An antibody approaching this site on a PqqD family protein from Faecalibacterium prausnitzii faced a mixed chemical problem. Acidic side chains, which are costly to take out of water, lay among aromatic and aliphatic ones, which favor burial, on a surface spanning helices, strands and loops.

The target sequence was: MYRLSQDVIVKQRGGIYFGLNMKTGTTYEMNESQFDIVSFFKNDYHSKDELLTYLTSIYDVTSKEIEAEVDFTLNESVSVGLLIEKIAN

The starting antibody Fv was: VH: QVQLVQSGAEVKKPGASVKVSCKASGYISFGDAINWVRQAPGQGLEWMGNILIFKPFTNYNEKFKNRVTMTRDTSTSTVYMELSSLRSEDTAVYYCARPDDYFLVYWGQGTLVTVSS VL: DIVMTQSPDSLAVSLGERATINCKSSQSLYESNLNKNYLTWYQQKPGQPPKLLIYWASTRQSGVPDRFSGSGSGTDFTLTISSLQAEDVAVYYCQNTYDAPKTFGGGTKVEIK

Predicted structure:
């Protein structure tokens, strides 16, 4: 469903989380939860449900409590070219 | 509206421990952290560390690593800072603070901890 | 640890005049990937928590008057109050917000002359 753009690298330095598009030079500053979300998609396509299962394994929250924030983050990340959405059959 | 409310002032003897609470209210992201900063009377600000509210992750200033413990209660959106083996130089106002994005915009009212024999 | 050194320790400025506060870090606070300097300025009045003034060295926080400005890059930074007002009497702190521990400068007390 989603994957980190192959043109984008993500980095963390001393509590600063960011992405860099190596083709365009676009930068993406983010907080730790946004970084955890985009890093989940670093190596392959994954679904939103897989992401929610992962996030609830590392944060003390339920999927219902975070789904709206996750939806917003995924939509914004696709809009700015950080993630690529694959259309399902 | 975001607010941080801290527990009340404390008086302690040398060698004791103190546990200060910081309750967050208003909009809270599941990735939010609380920072602890102290200020001795007439002195500057000193960063002690931070803790994520919804994730078991802490960063301590090495100066306090062996004496500070930060914990959380996710059901009440409250974090705690406990400082052990108190000394007179630990007398300070202890602040909690959280970012709006990446910078400490929201500060608690401060908690005076007095360490005296 | 990044050591933050502020100067002067105290400053007396006539009402309406310029106040200049310097902050120096022992290591660069510049993140080239983001083209930002992670230096933050706070104002603190007696009995109050610190108030965020400037972040990324030169960006004013919302609600901060435009007489406050920040400048500098790398290791050398300046906070300027272009026309000191009575309500600007406070202690000002810089903070390393680039790397942990996120150390503060020693503070600069600004008073009216």
């Amino acid at each position: 469903m989603y994957r980190l753009s192959q043109d984008v690298i993500v980095k963390q330095r001393g509590g600063i989380y960011f992405g860099l598009n190596m083709k365009t030079g676009t930068t993406y500053e983010m907080n730790e939860s946004q970084f955890d979300i985009v890093s989940f998609f670093k190596n392959d396509y994954h679904s939103k449900d897989e992401l929610l299962t992962y996030l609830t394994s590392i944060y003390d929250v339920t999927s219902k409590e975070i789904e709206a924030e996750v939806d917003f983050t995924l939509n914004e990340s696709v809009s700015v070219g950080l993630l690529i959405e694959k259309i399902a059959n | 509206q975001v607010q941080l409310v801290q527990s009340g002032a404390e008086v302690k003897k040398p060698g004791a421990s103190v546990k200060v609470s910081c309750k967050a209210s208003g909009y809270i992201s599941f990735g939010d952290a609380i920072n602890w900063v102290r200020q001795a009377p007439g002195q500057g600000l000193e960063w002690m560390g931070n803790i994520l509210i919804f994730k078991p992750f802490t960063n301590y200033n090495e100066k306090f690593k062996n004496r500070v413990t930060m914990t959380r209660d996710t059901s009440t959106s409250t974090v705690y800072m406990e400082l052990s083996s108190l000394r007179s130089e630990d007398t300070a106002v202890y602040y909690c603070a959280r970012p709006d994005d990446y910078f400490l915009v929201y500060w608690g009212q401060g908690t005076l901890v007095t360490v005296s024999s | 640890d990044i050591v933050m050194t502020q100067s002067p320790d105290s400053l007396a400025v006539s009402l309406g005049e310029r106040a200049t506060i310097n902050c120096k870090s022992s290591q660069s606070l510049y993140e080239s990937n983001l083209n930002k300097n992670y230096l933050t300025w706070y104002q603190q009045k007696p009995g109050q928590p610190p108030k965020l003034l400037i972040y990324w060295a030169s960006t004013r926080q919302s609600g901060v008057p435009d007489r406050f400005s920040g400048s500098g890059s790398g290791t050398d930074f300046t906070l300027t109050i272009s026309s000191l007002q009575a309500e600007d009497v406070a202690v000002y702190y810089c903070q390393n917000t680039y790397d942990a521990p996120k150390t503060f400068g020693g503070g600069t007390k600004v008073e009216i002359k």

All structures here were computed, and every judgment of binding came from a prediction of the interface, with nothing measured. Antibody residues carry H: or L: for the heavy or light chain, target residues have no prefix, and numbering runs sequentially along each chain.

At the start, H:F30 in CDR-H1 lay among S33, Y59, I66 and E69. In CDR-H2, H:F54 paired its backbone with that of D60 and H:K55 formed salt bridges with E32 and D36, while the framework residue H:R72 bridged to D60. H:Y102 in CDR-H3 lay along E29, M30 and N31, and the light chain covered the strands around R13, I16, F18 and E29. Each step was made on the best design so far, called the working design, and compared with it.

Step 1 introduced H:A33G/H:F57K, and the modelled interface improved. In CDR-H2, H:F57 had only grazed E32, whereas the lysine formed a salt bridge with it and a hydrogen bond to Y17. Position H:33 had no stable contact before or after. Charge pairing was the likelier explanation, though an indirect effect of the glycine could not be excluded. Both substitutions were carried forward.

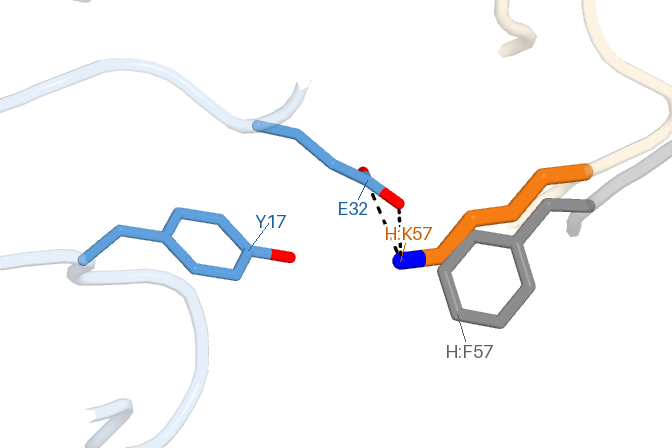
H:F57K is shown near Y17 and E32, with the old side chain gray, the new one orange and target residues blue. Each close-up shows one of several predicted models, with close polar atoms joined by dashes; the description keeps to bonds found in a majority of the models.

With H:G31P/L:Y98Q in step 2, the modelled interface deteriorated sharply. The CDR-H1 proline added contact with E32, S33 and Y59, and the CDR-L3 glutamine traded I16 for R13 and G14. However, H:K55 lost its salt bridges to E32 and D36, which may have outweighed the new packing. The pair was discarded.

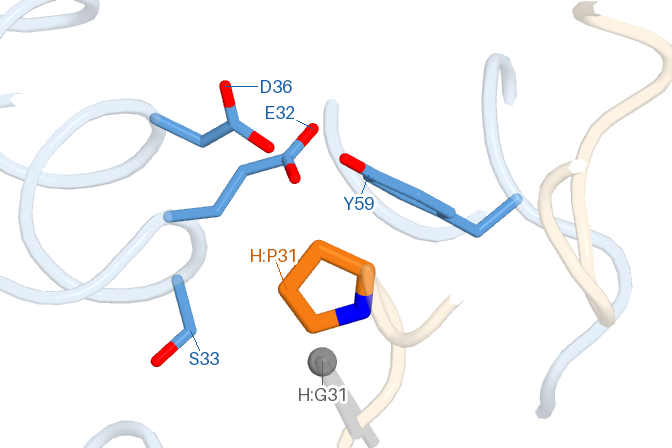
H:G31P is shown with E32, S33, D36 and Y59.

Step 3, H:P56N/L:L34V, left the modelled interface about the same and was not kept. The smaller valine in CDR-L1 still reached F18 and T27. H:P56 had only brushed I58 and D60, so there was apparently little to lose when asparagine made no lasting contact.

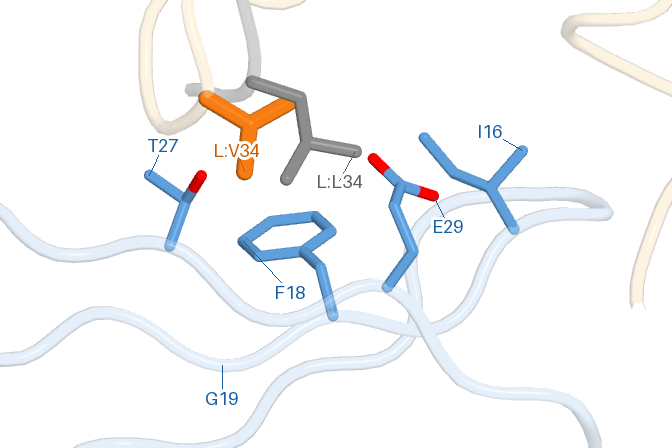
L:L34V appears beside I16, F18, T27 and E29.

H:S29R/H:F54Y made little difference in step 4, and the working design stood. Tyrosine preserved the backbone hydrogen bond to D60 and the contact with V61, as a similar ring might. Arginine rested against E69 without the serine's hydrogen bond, and H:Y27 also lost its bond to E69. Placing opposite charges together had not produced a salt bridge.

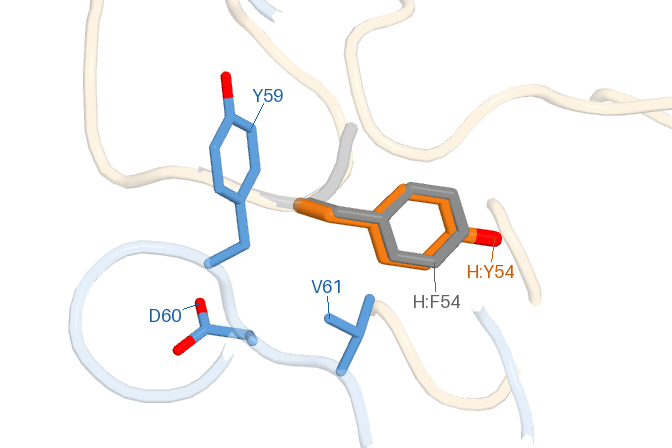
H:F54Y is drawn with Y59, D60 and V61.

Step 5 tried H:F30E/H:F54K, and the modelled interface deteriorated severely. H:F30 had occupied a largely nonpolar pocket involving L55, Y59, I66 and V70. Glutamate kept only part of that packing and brought a negative charge close to E69, probably the main cost. The lysine retained the backbone bond to D60 but lost V61. Neither was adopted.

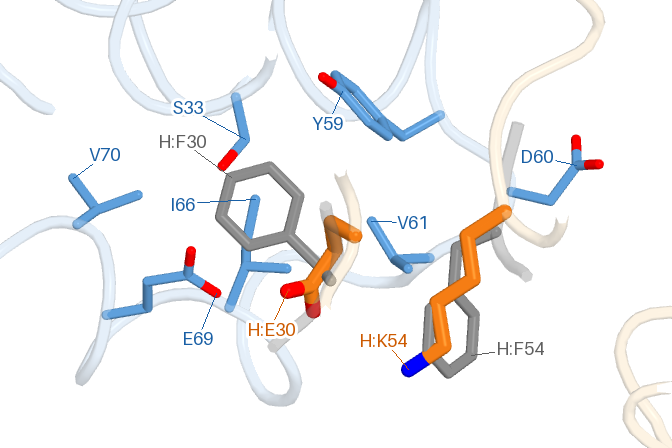
H:F30E/H:F54K is shown among Y59, D60, V61, I66 and E69.

The modelled interface held steady in step 6, which tested H:F54R/H:K57R. H:R54 kept the contacts with D60 and V61 and added a salt bridge to E65, while H:R57 kept the bridge to E32 but lost Y17. Exposed salt bridges often barely repay the cost of shedding water, which might explain the lack of gain. The working design was unchanged.

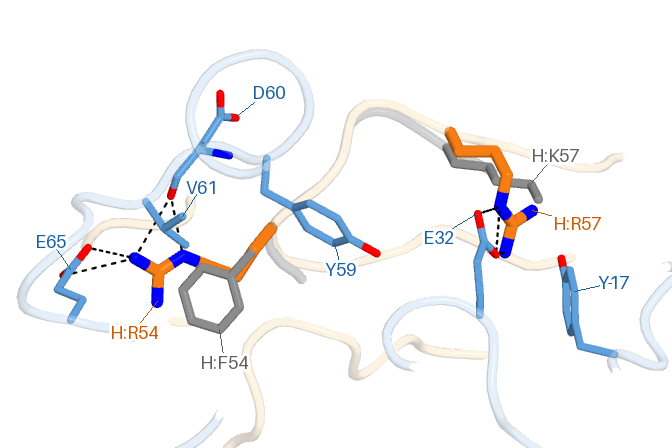
H:F54R/H:K57R appears with Y17, E32, D60, V61 and E65.

In step 7, H:F30W/H:Y102R made the modelled interface deteriorate and was dropped. Tryptophan reached I37 but no longer touched V70, suggesting a different fit in the pocket. In CDR-H3, the tyrosine had lain against E29 and M30, and the arginine found no stable partner. Either substitution could have been responsible.

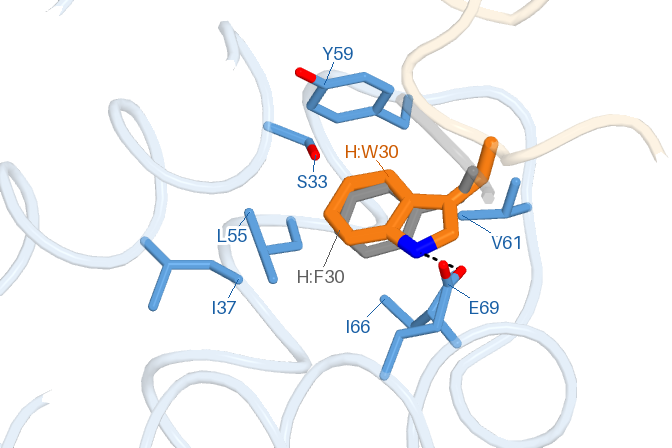
H:F30W is shown amid S33, I37, L55, Y59, I66 and E69.

Step 8 brought L:Y38T/L:A100R, and the modelled interface improved. The short threonine in CDR-L1 stayed against I16 but gave up the tyrosine's packing and hydrogen bond with E29. In CDR-L3, arginine reached G14 from a position that had been out of contact. Neighbors rearranged too, with H:Y102 moving from E29 to I16 and L:E31 meeting F18. No single contact accounted for the gain, and both substitutions entered the working design.

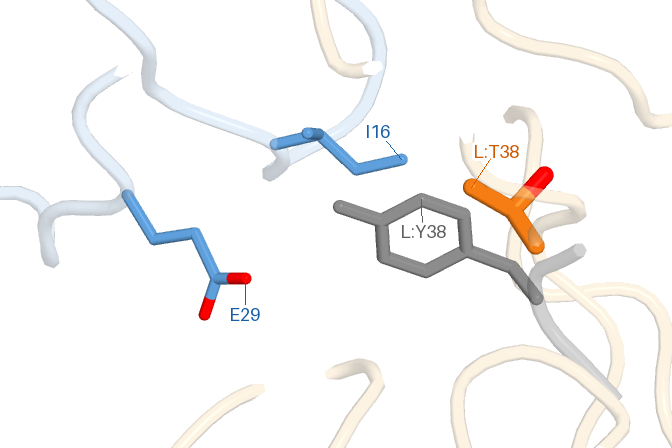
L:Y38T is drawn beside I16 and E29.

Step 9 exchanged basic residues through H:K57R/L:R100K, with no appreciable change in the modelled interface. The salt bridge from H:57 to E32 survived, as did the contact from L:100 to G14. Either long, positive side chain seemed acceptable at these positions, and the exchange was not retained.

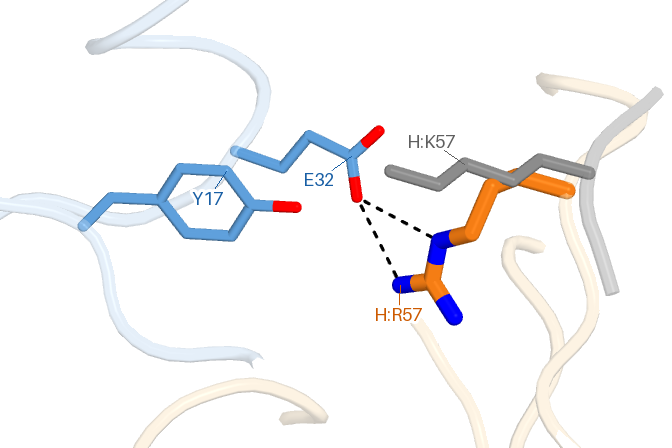
H:K57R is shown next to Y17 and E32.

The modelled interface deteriorated under H:F54W/L:K102F in step 10. Tryptophan maintained the contacts with D60 and V61. In CDR-L3, however, L:K102 had donated a hydrogen bond to the backbone of G14, which a phenylalanine side chain cannot do. That loss, along with H:D101 coming close to the like-charged E29, offered a plausible explanation. The pair was set aside.

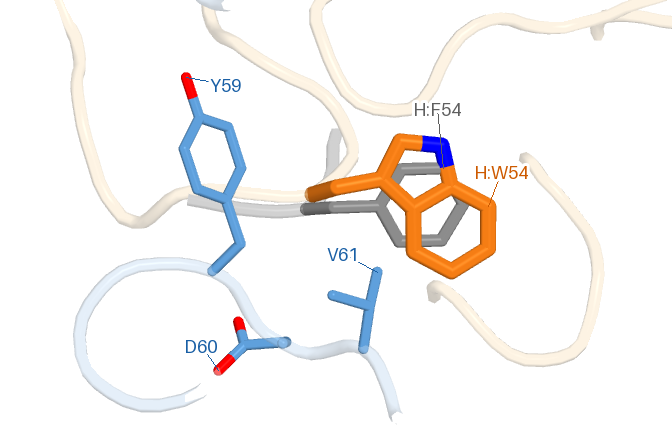
H:F54W appears alongside Y59, D60 and V61.

Step 11 tested H:F30Y/L:K36R; the modelled interface deteriorated, and neither was kept. Arginine in CDR-L1 preserved the lysine's salt bridge to E29. Tyrosine left S33, Y59 and V70 for V61 and E65, hydrogen bonding to the latter's backbone. The hydroxyl's need for a polar partner may have drawn the ring out of its seat.

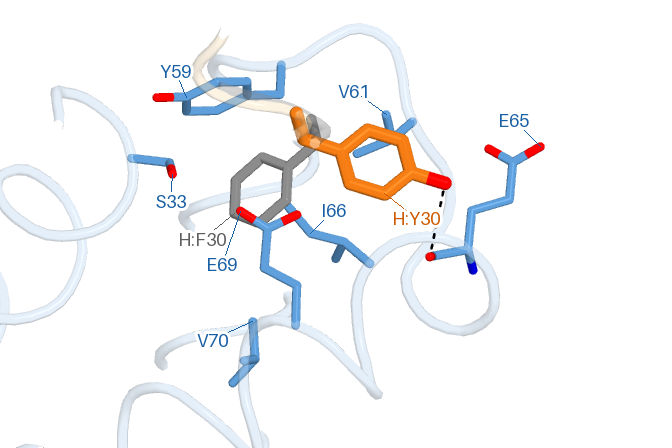
H:F30Y is shown with S33, Y59, V61, E65, I66 and V70.

After H:S29K/L:R100Q in step 12, the modelled interface deteriorated, so the working design stayed. Lysine touched E69 but lost the serine's hydrogen bond, and glutamine still met G14, without a positive charge. The contacts did not settle the cause, since the same hydrogen bond had disappeared in step 4 with no net penalty.

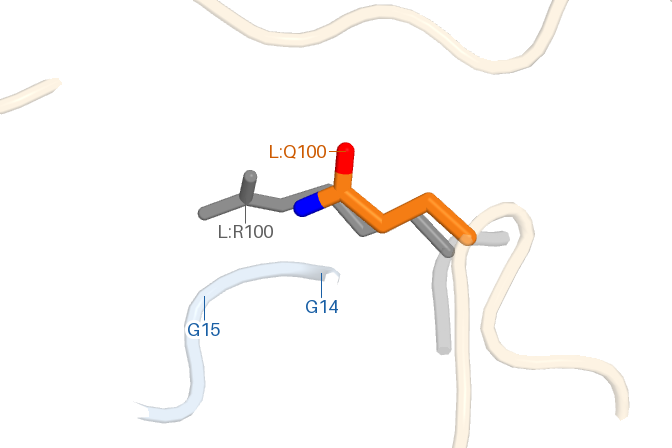
L:R100Q is drawn near G14 and G15.

Step 13, H:L52Y/L:N33Y, left the modelled interface essentially level. H:Y52 added hydrogen bonds to Y17 and E32, where leucine had simply leaned on E32. L:Y33 extended the asparagine's contact with F18 to K11 and L20. Why these additions brought no predicted benefit was unclear, and they were not carried forward.

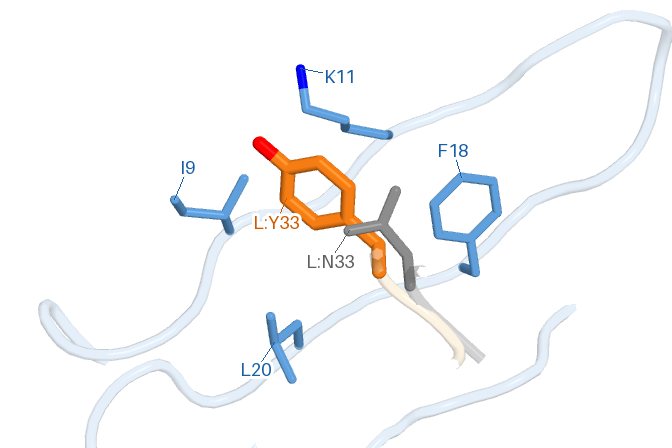
L:N33Y appears with I9, K11, F18 and L20.

H:P56L/H:K57W followed in step 14, and the modelled interface deteriorated greatly. Tryptophan lost the salt bridge and scarcely reached E32, much like the original phenylalanine, which strengthened the case for a positive charge at H:57. Leucine made no stable contact, although removing proline might also have loosened CDR-H2. Both were rejected.

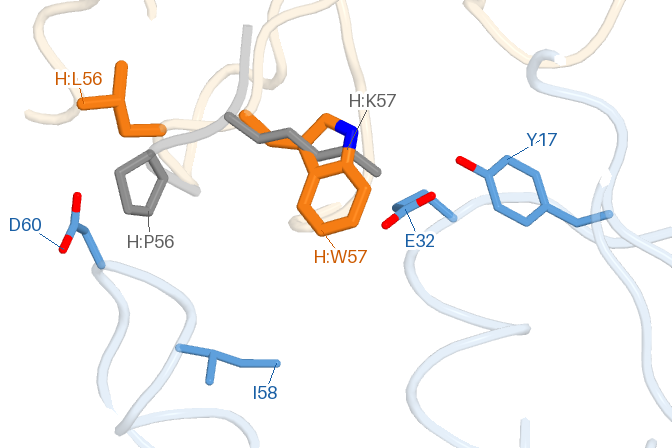
H:P56L/H:K57W is shown with Y17, E32, I58 and D60.

In step 15, L:Y98D/L:R100Q produced no clear change and was not adopted. Aspartate formed a salt bridge with R13 in place of the tyrosine's backbone hydrogen bond. Meanwhile, glutamine fell away from G14, and L:K102 lost its bond there. Gains and losses along this edge may have cancelled.

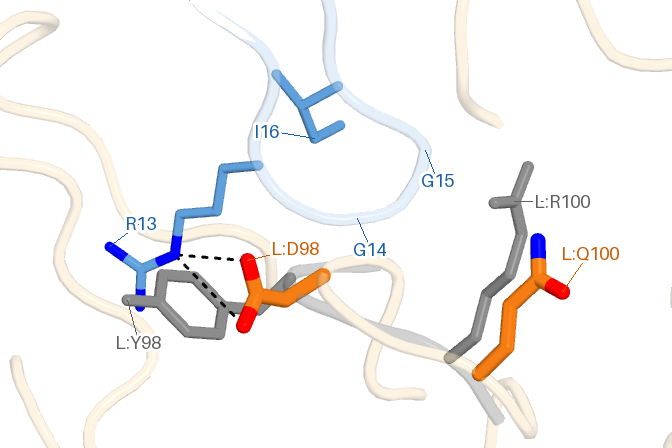
L:Y98D/L:R100Q is drawn beside R13, G14, G15 and I16.

Step 16 combined H:L52I/L:Y98W, and the modelled interface deteriorated. Isoleucine still touched E32, and tryptophan stayed against R13 but without the backbone hydrogen bond. H:D101 again approached E29. Because that hydrogen bond had also been absent in step 15, charge repulsion or the altered side-chain shapes may have contributed. The pair was abandoned.

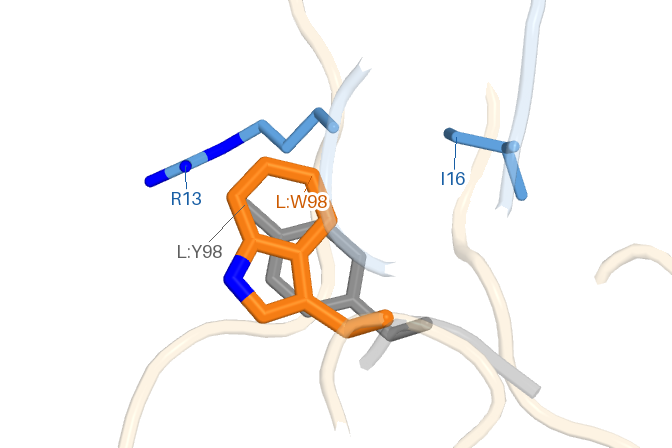
L:Y98W is shown near R13 and I16.

With H:Y102R/L:K102R in step 17, the modelled interface improved, and both joined the working design. H:Y102 had rested on G15 and I16; arginine kept I16, formed a salt bridge with E29 and hydrogen bonded to the backbone of M30. L:R102 preserved the bond to G14. The same heavy-chain arginine had found no partner in step 7, when L:Y38 still engaged E29. Shortening that residue may have opened access, although the accompanying substitutions differed and neither step isolated the arginine.

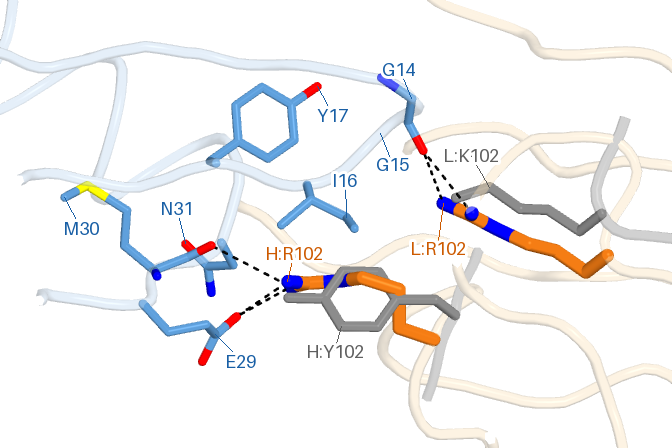
H:Y102R/L:K102R appears with G14, I16, E29 and M30.

Step 18 introduced L:L34F/L:R100K, under which the modelled interface deteriorated. Phenylalanine added I16 and T27 to the leucine's contacts with F18 and E29, but H:R102 lost both I16 and its bond to M30. Position L:100 only skimmed G14 and G15 either way. The larger ring may have crowded CDR-H3, and the pair was not kept.

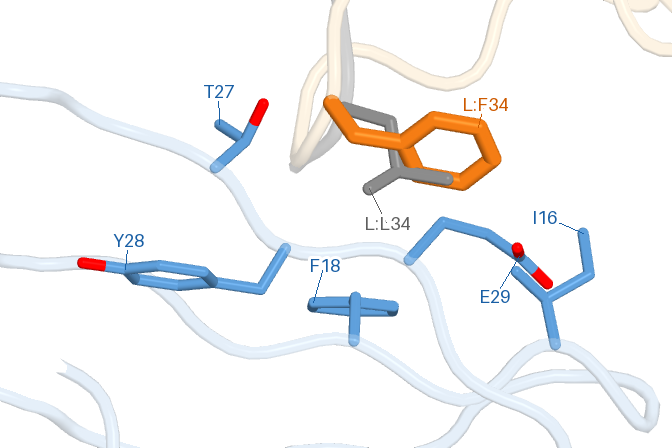
L:L34F is shown among I16, F18, T27 and E29.

The best design overall was therefore the one from step 17, carrying H:A33G/H:F57K/H:Y102R and L:Y38T/L:A100R/L:K102R. Its interface was predicted with confidence and was greatly improved over that of the starting model.

Its sequence was: VH: QVQLVQSGAEVKKPGASVKVSCKASGYISFGDGINWVRQAPGQGLEWMGNILIFKPKTNYNEKFKNRVTMTRDTSTSTVYMELSSLRSEDTAVYYCARPDDRFLVYWGQGTLVTVSS VL: DIVMTQSPDSLAVSLGERATINCKSSQSLYESNLNKNTLTWYQQKPGQPPKLLIYWASTRQSGVPDRFSGSGSGTDFTLTISSLQAEDVAVYYCQNTYDRPRTFGGGTKVEIK

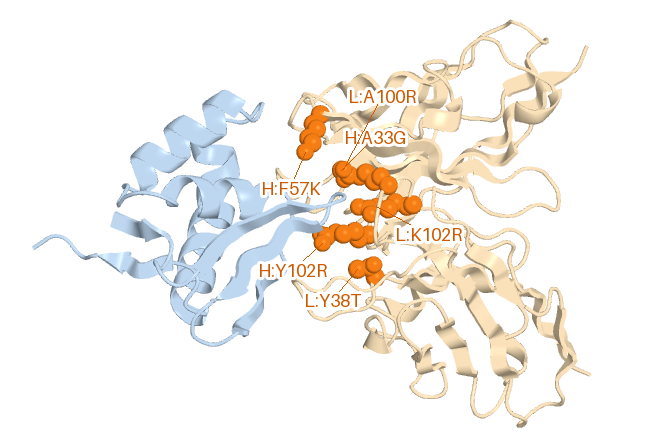
The final complex is shown with the target pale blue, the binder pale orange and side chains that differ from the start as orange spheres.

Taken together, the predictions favored a nonpolar anchor accompanied by well-placed positive charges. The anchor was phenylalanine at H:30, against Y59, I66 and V70, with H:Y27 and H:S29 hydrogen bonding to nearby E69. The charges were H:K55 for E32 and D36, lysine or arginine at H:57 for E32, H:R72 for D60, and H:R102 for E29, the last in the company of a small residue at L:38. Position H:54 bonded to D60 through its backbone and appeared to accept phenylalanine, tyrosine or arginine against V61. On the light chain, the models favored a basic hydrogen-bond donor at L:102 for G14 and a modest aliphatic residue at L:34 against F18, while retaining L:E31 opposite R13.

The choices to avoid, all inferred from paired substitutions, were an acid or a larger ring at H:30, an aromatic at H:57 or L:102, proline at H:31, and extra bulk at L:34 or L:98. More contacts or more positive charge did not by themselves raise predicted affinity; the models favored additions that reached a specific partner while leaving the anchor and the CDR-H2 salt bridges in place.